The target is a DUF6194 domain-containing protein from Francisella hispaniensis, modelled with this sequence: MNVQEIVMDLLGRYDDLVIHNTYGEIAIMLNPNNQLAKGKYFSTIKGYDGPNDKSSNLNRDTKTFRLNLKISKQRFLEIFNQSKLPERPSKGGVVCLEGSAFDFSQEDKILPHPVYGWMSWVSIVNPTQETFDYLLSQGFFDDAYSHAKSLLN

The starting design is a 68-residue minibinder: MELILTSEQFEKLLKELKKLHKKFGEVEVKIQKHTLGKNTYYFITARFRKKNGSAKTLILLPIEEKED

The two are predicted to dock like this:
Amino acid sequence: MNVQEIVMDLLGRYDDLVIHNTYGEIAIMLNPNNQLAKGKYFSTIKGYDGPNDKSSNLNRDTKTFRLNLKISKQRFLEIFNQSKLPERPSKGGVVCLEGSAFDFSQEDKILPHPVYGWMSWVSIVNPTQETFDYLLSQGFFDDAYSHAKSLLN
Amino acid sequence: MELILTSEQFEKLLKELKKLHKKFGEVEVKIQKHTLGKNTYYFITARFRKKNGSAKTLILLPIEEKED
């Protein structure tokens, strides 16, 4: 899938979303009635390595991107077979999950977000249509939307 | 900012805007530029209010500008 297809689909499915270019990312944000300066994060797309976020190797070519979203704690623990969320990594580091080793540059795999996995964020580098449809059908984006809505109150 | 639309893009945009205006009334139209690495994306978006009071934003014309 490409970036435009993902953004178009998500905007079509969920109400009150807006798009911003924030911190070198495309940020899809919840902002009912434009009452916030930018909104609450729903999902982000990153296309370039940051100074403290290089493990996904997004600079490998001009078209690689990473789709990121926050899922429920429960779903995160189930997917990664964990009893608790990982610790916040040191600056420039990545999250560590017990009994697991990750290649954060692997394509089309649901991974912990390398930097924000401690807050139940997940990442998919260059998702296929099949993986994106799986995320939709299994309620991953419903988790992200519900979380964003909870931050409005 | 300015965009040059093909006849096909223009007709598609008009068709979608007429449909949305007829159904929802006022429609906010924006041209948005977004950069992601070496790529630039242009979105023509429509935002309108649904009957339930929520707003909807749709991309009417996605235009990807290729790297030179």

The binder lays three strands across a site of mixed chemistry. Target residues V3, V7, M8, L11, I19, I26 and I45 supply hydrophobic surface, L17 to N21 offer backbone hydrogen bonds, and loops present the polar D15, D16, N33 and T62. All structures and binding effects described here are predictions, not measurements. Each variant is made from the running best, initially the starting design, and compared with it. Mutations always refer to the binder.

## Variant 1: Q32D

Binder Q32, in the first strand, only grazes target I19. With aspartate in its place, the design ranks worse. D32 makes no lasting contact, although binder K56 gains packing against target G12 and D15. A negative charge may be unwelcome beside the hydrophobic I19.

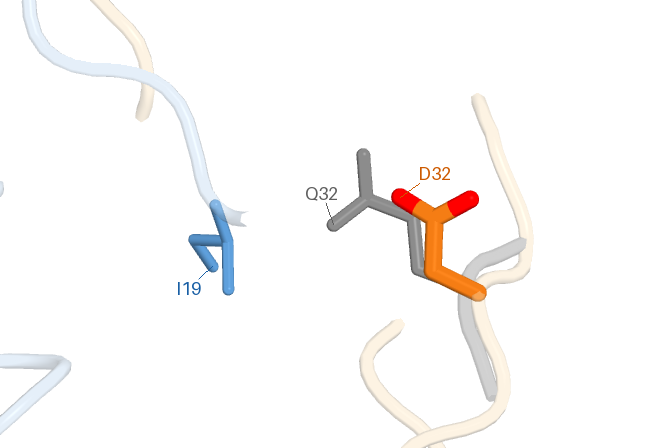
Q32D beside target I19, with the old side chain in gray, the new one in orange and target residues in blue. Each close-up shows one of several predicted models, with close polar atoms joined by dashes; the discussion ignores those that don't recur across predictions.

## Variant 2: L36F, K50F, K56E

Binder L36 nestles among target V3, E25, I26 and I45 to G47. Binder K50 and K56 both form salt bridges with target D15, and K56 also bonds to the backbone of G12 and Y14. Changing all three gives a variant that ranks far worse. It cannot be placed reliably on the target, so its contacts are unknown. Removing two positive charges and adding a negative one near D15 is a plausible cause, though the mutations are not separated here.

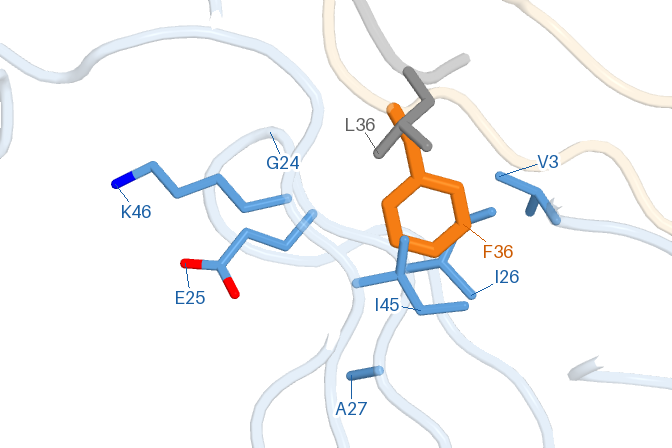
L36F, overlaid on the earlier design's pose, near target V3, E25, I26 and I45.

## Variant 3: I59V

In the third strand, binder I59 rests against target helix residues V7, M8 and L11. Shortened to valine, it yields a design that ranks better and becomes the running best. V59 touches only M8, while binder F43 now reaches target V7. The smaller side chain may let the neighbouring strand settle against the helix. I59V is carried forward.

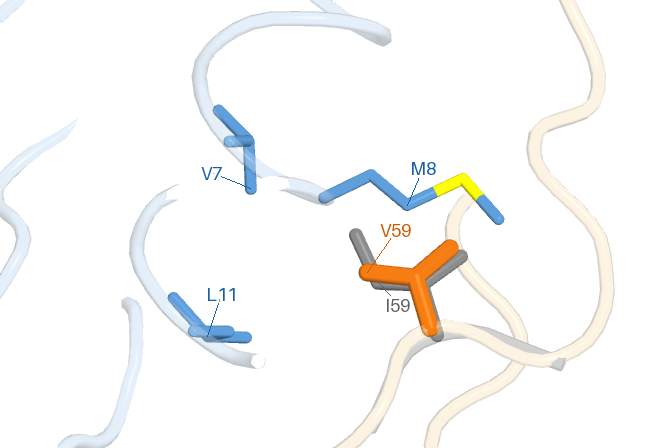
I59V against target V7, M8 and L11.

## Variant 4: H34L, K38Q, Y41M

Binder H34 covers target I19, H20, N21 and I26, while K38 leans on target T62 and Y41 on target V3 and Q4. The triple mutant ranks about the same. L34 retains all its partners but H20, M41 retains both, and Q38 only brushes T62. Largely preserved packing probably explains the tolerance.

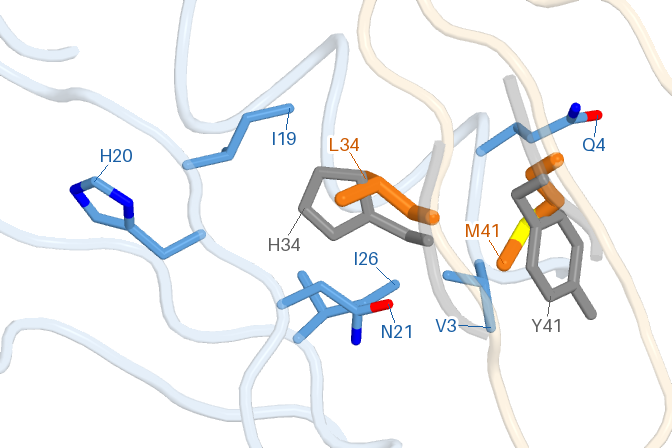
H34L and Y41M with target V3, Q4, I19, H20, N21 and I26.

## Variant 5: A55E

Binder A55 hydrogen-bonds to target D16 through its backbone. Glutamate leaves the ranking essentially unchanged. E55 preserves those bonds and adds one to the backbone of target N33, but brings its charge close to the acidic D16. The gain and the repulsion may cancel.

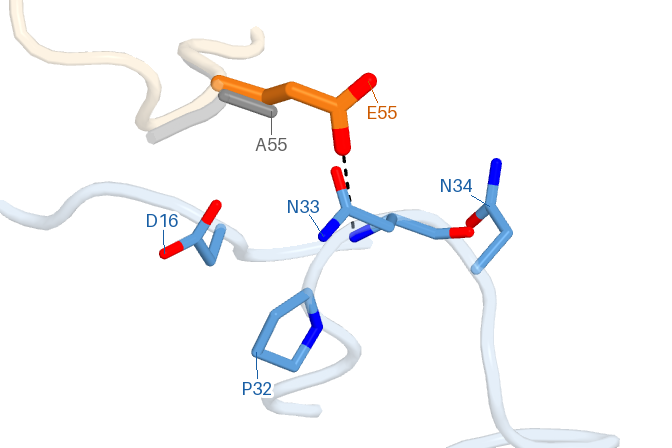
A55E near target D16, P32, N33 and N34.

## Variant 6: L36F

In the running best, binder L36 contacts target V3, E25, I26 and I45. On its own, the change to phenylalanine ranks worse. The ring leaves E25 and reaches target K46, G47 and F65, while binder Q32 and F43 lose their packing on target I19. Extra bulk in this pocket may shift the binder at the expense of its fit elsewhere.

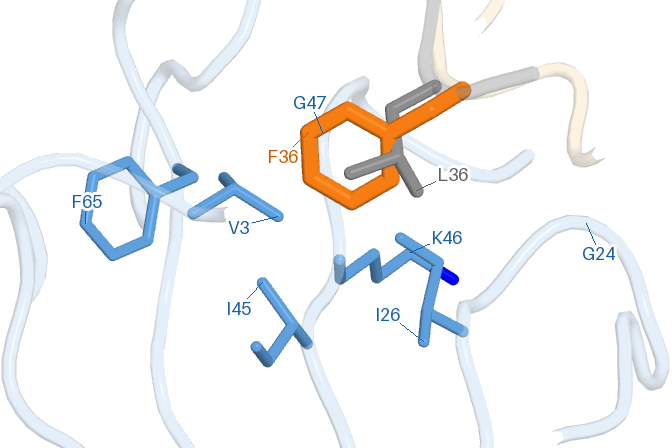
L36F among target V3, I26, I45, K46, G47 and F65.

## Variant 7: T57W

Binder T57 forms a hydrogen bond with the backbone of target L17. The tryptophan variant ranks far worse. W57 merely skims target L11, G12, L17 and V18. The bonds from binder positions 57 and 47 to L17 disappear, as does the hold of binder Q32 on target I19. The indole is probably too large to lie between the two surfaces.

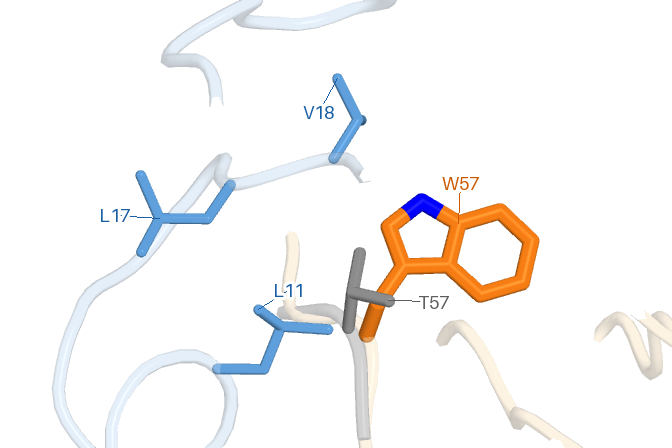
T57W beside target L11, L17 and V18.

## Variant 8: G37V, K56Q, E64Y

Binder G37 lightly touches target G47 and Y48, as binder E64 does target Q4. K56 bonds to the target's G12 backbone and pairs with D15. Together, the three mutations rank worse. V37 and Y64 gain packing on Y48 and Q4 respectively, and Q56 keeps the backbone bond without the salt bridge. That lost charge pair may contribute, along with the lost bonds from binder Q32 and R47 to target I19 and L17.

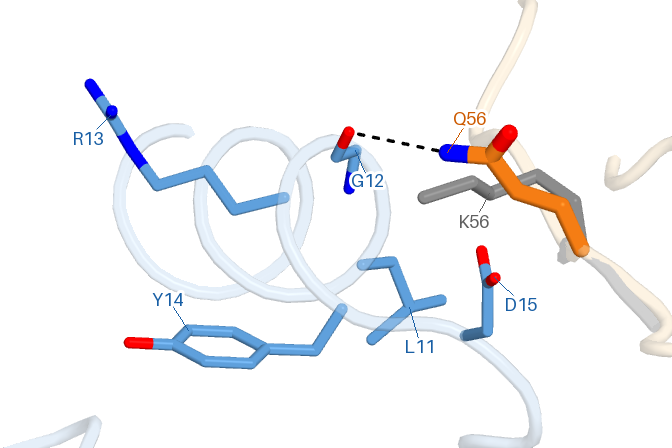
K56Q alongside target L11 to D15.

## Variant 9: Y41F

Binder Y41 lies against target V3 and Q4. Without its hydroxyl, the design ranks level with the running best. F41 touches the same residues, suggesting that this position supplies packing and has little need of a polar group.

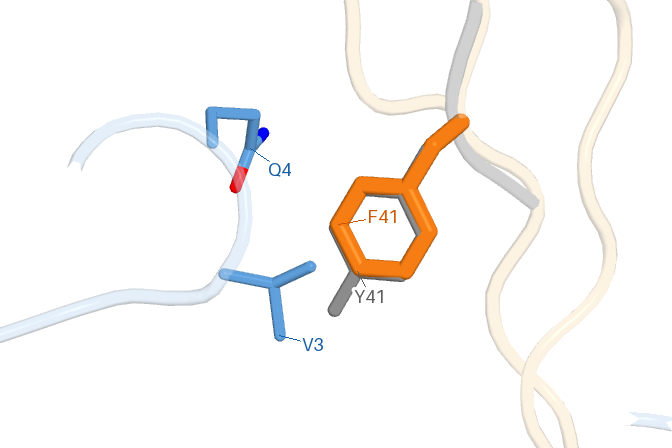
Y41F against target V3 and Q4.

## Variant 10: A55H

Histidine replaces binder A55, whose backbone bonds to target D16. The ranking hardly moves. H55 keeps those bonds and both packs against and bonds to target N33, while binder R49 loses its own bond to N33. One partner appears simply to replace another.

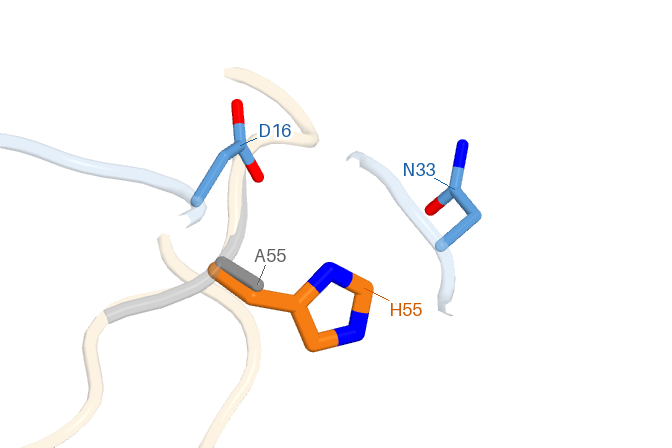
A55H with target D16 and N33.

## Variant 11: R49I, K50R, S54G

Binder R49 hydrogen-bonds to target N33. Binder K50 and S54 both press against target D15, forming a salt bridge and a hydrogen bond respectively. This combination ranks far worse. R50 maintains the salt bridge, but I49 has no stable partner and G54 scarcely reaches target D15 and D16. Binder Q32 and R47 also release target I19 and L17. Lost polar contacts and the flexibility of glycine may both loosen this edge of the interface.

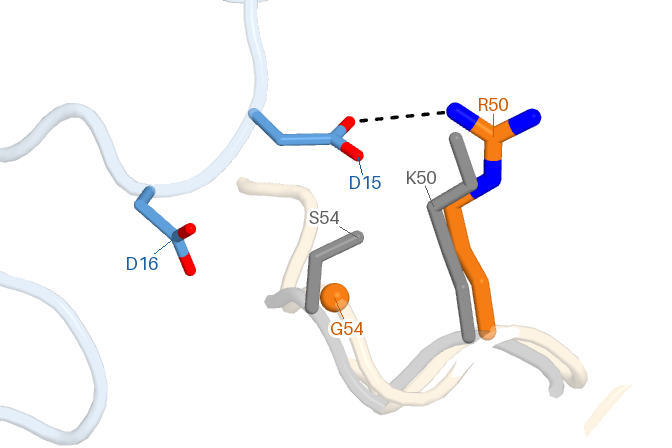
S54G and K50R near target D15 and D16.

## Variant 12: Q32D

With I59V present, binder Q32 packs against target I19 and bonds to its backbone. In this setting, aspartate ranks far worse. D32 again has no persistent contact. It is shorter than glutamine and its charged side chain cannot donate a hydrogen bond. The penalty may exceed that in variant 1 because there is now more to lose.

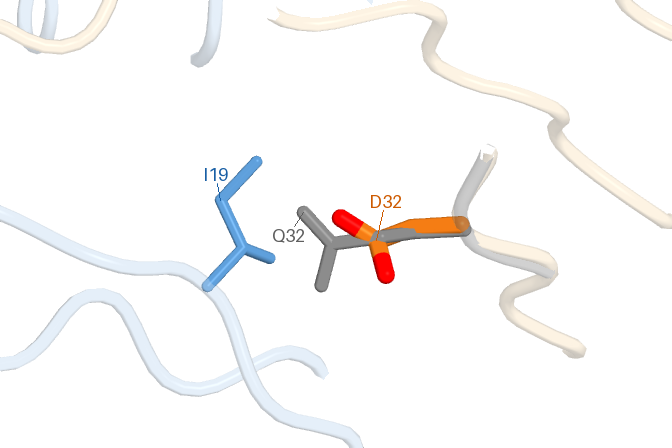
Q32D next to target I19.

## Variant 13: T57L

Leucine replaces binder T57, the hydrogen-bond partner of the target's L17 backbone. The result ranks about the same. L57 packs against target L11, V18 and I19, and binder K56 gains bonds to the target backbone, while binder Q32 and F43 lose contact with I19. Unlike tryptophan, leucine seems to fit well enough to repay the lost interactions.

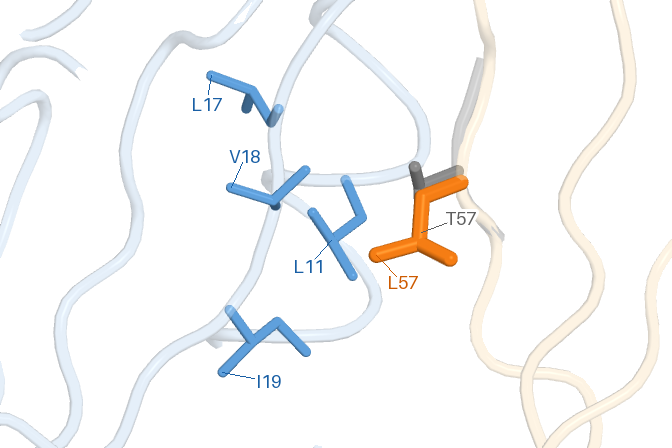
T57L among target L11, L17, V18 and I19.

## Variant 14: L36I, A55V, I63V

Binder L36 occupies the pocket around target V3, I26 and I45, while the backbones of binder A55 and I63 bond to target D16 and Q4 respectively. These three conservative mutations rank worse. I36 keeps the pocket contacts and adds target G47, and V55 retains its bonds, but V63 only grazes Q4. Binder Q32 and F43 lose I19, as they do without penalty in variant 13, so the contacts leave the cause uncertain.

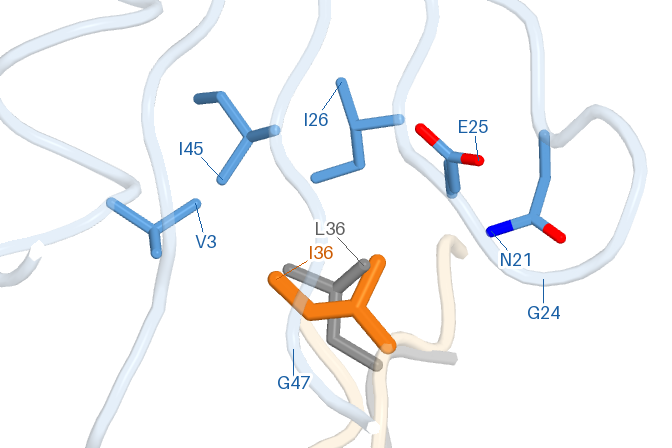
L36I among target V3, E25, I26, I45 and G47.

## Variant 15: H34Y

Binder H34 sits over target I19, H20, N21 and I26. With tyrosine here, the design ranks far worse. Y34 keeps these partners and adds a bond to the I19 backbone, yet binder Q32 and F43 no longer engage I19. Since leucine is tolerated in variant 4, crowding by the larger ring is plausible, although the contacts alone do not explain so large a drop.

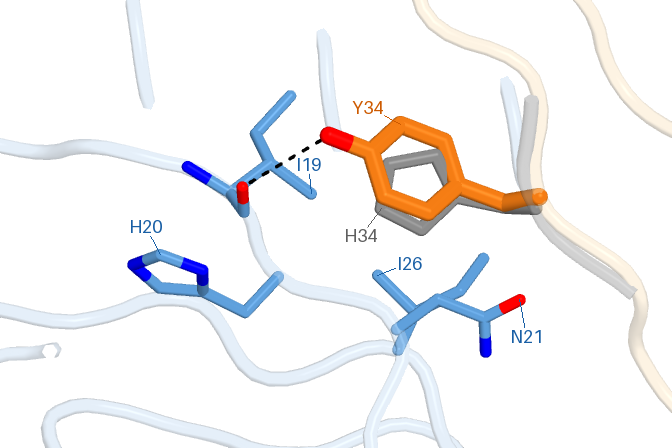
H34Y over target I19, H20, N21 and I26.

## Variant 16: R49Y

Binder R49 hydrogen-bonds to target N33. Exchanging it for tyrosine ranks worse. Y49 makes only glancing contact with N33, suggesting that the long, flexible arginine better reaches this loop. In contrast to variant 10, no other residue takes over the bond.

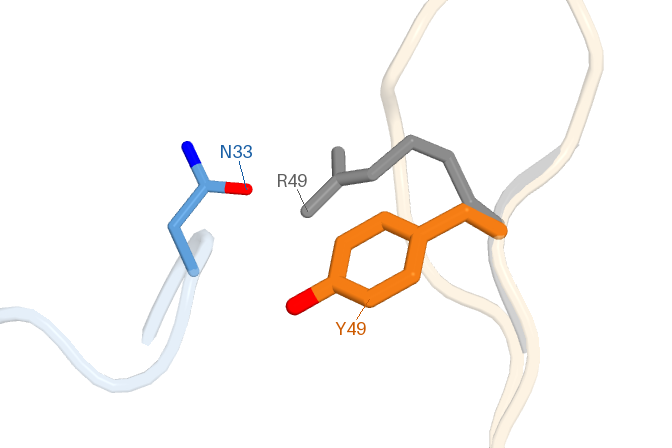
R49Y beside target N33.

## Variant 17: T35I, T45L, P62A

Binder T35 bonds through its backbone to target N21, T45 has no regular target contact, and P62 rests on target Q4 and M8. The variant ranks better, and all three mutations pass into the running best. I35 preserves the backbone bond, A62 touches only Q4, and L45 packs against target I19 as binder Q32 gives up that packing. Hydrophobic cover for I19 may help, as may removing proline from a strand, but neither effect is isolated.

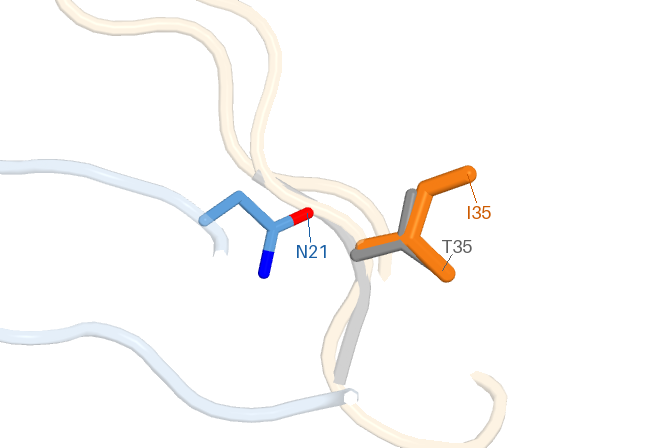
T35I beside target N21.

## Variant 18: Q32L, L36R, N39L

Binder Q32 and N39 bond to the backbones of target I19 and T62 respectively, and L36 fills the pocket lined by target V3, I26 and I45. Replacing all three ranks far worse. L32 and L39 trade their hydrogen bonds for packing. R36 keeps only target G47 among its former neighbours and bonds to the backbone of target T64. A charged side chain probably suits the hydrophobic pocket poorly, though the lost bonds may matter too.

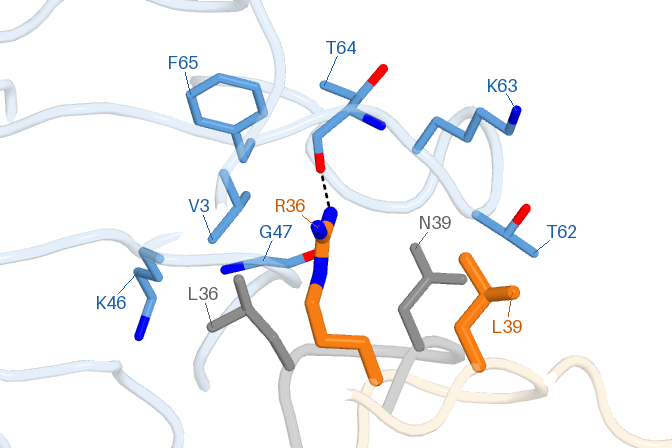
L36R and N39L near target V3, G47, T62 and T64.

## The final design and the site's preferences

The best design is variant 17, which carries T35I, T45L, I59V and P62A. It ranks far better than the starting design, and its interface is predicted with confidence.

Its sequence is: MELILTSEQFEKLLKELKKLHKKFGEVEVKIQKHILGKNTYYFILARFRKKNGSAKTLVLLAIEEKED

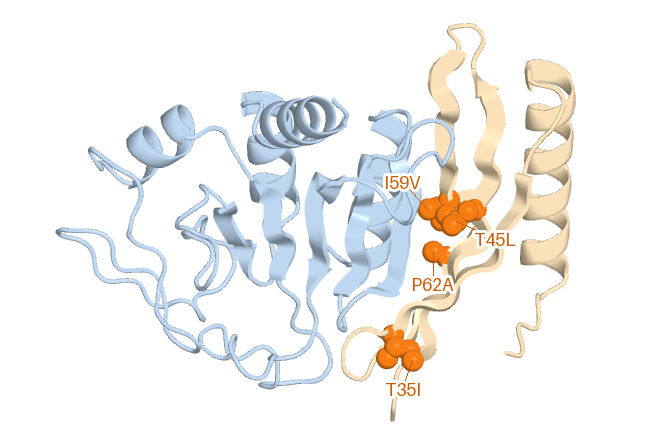
The final complex, with the target in pale blue, the binder in pale orange and side chains that differ from the start as orange spheres.

On the hydrophobic surface, the predictions favor carefully sized side chains. Leucine is preferred at binder position 36, against target V3, I26 and I45, and valine at 59, against target M8. Binder H34, F43 and L45 cover target I19, although L45 is supported only in combination with I35 and A62. Binder position 41 accepts tyrosine or phenylalanine, 57 accepts threonine or leucine, and 55, which bonds through its backbone, tolerates varied side chains.

Around this surface, the predictions favor polar partners: binder Q32 at the target's I19 backbone, R49 at target N33, and, on evidence from combined mutations, positive charges at 50 and 56 with serine at 54 around target D15. Binder N39 and R47 add modelled bonds to the target backbone, but neither is varied alone. The changes to avoid are aspartate at 32, larger aromatic rings at 34, 36 or 57, and probably charge at 36 or loss of positive charge near D15. An added contact does not by itself improve predicted binding, particularly when it displaces others.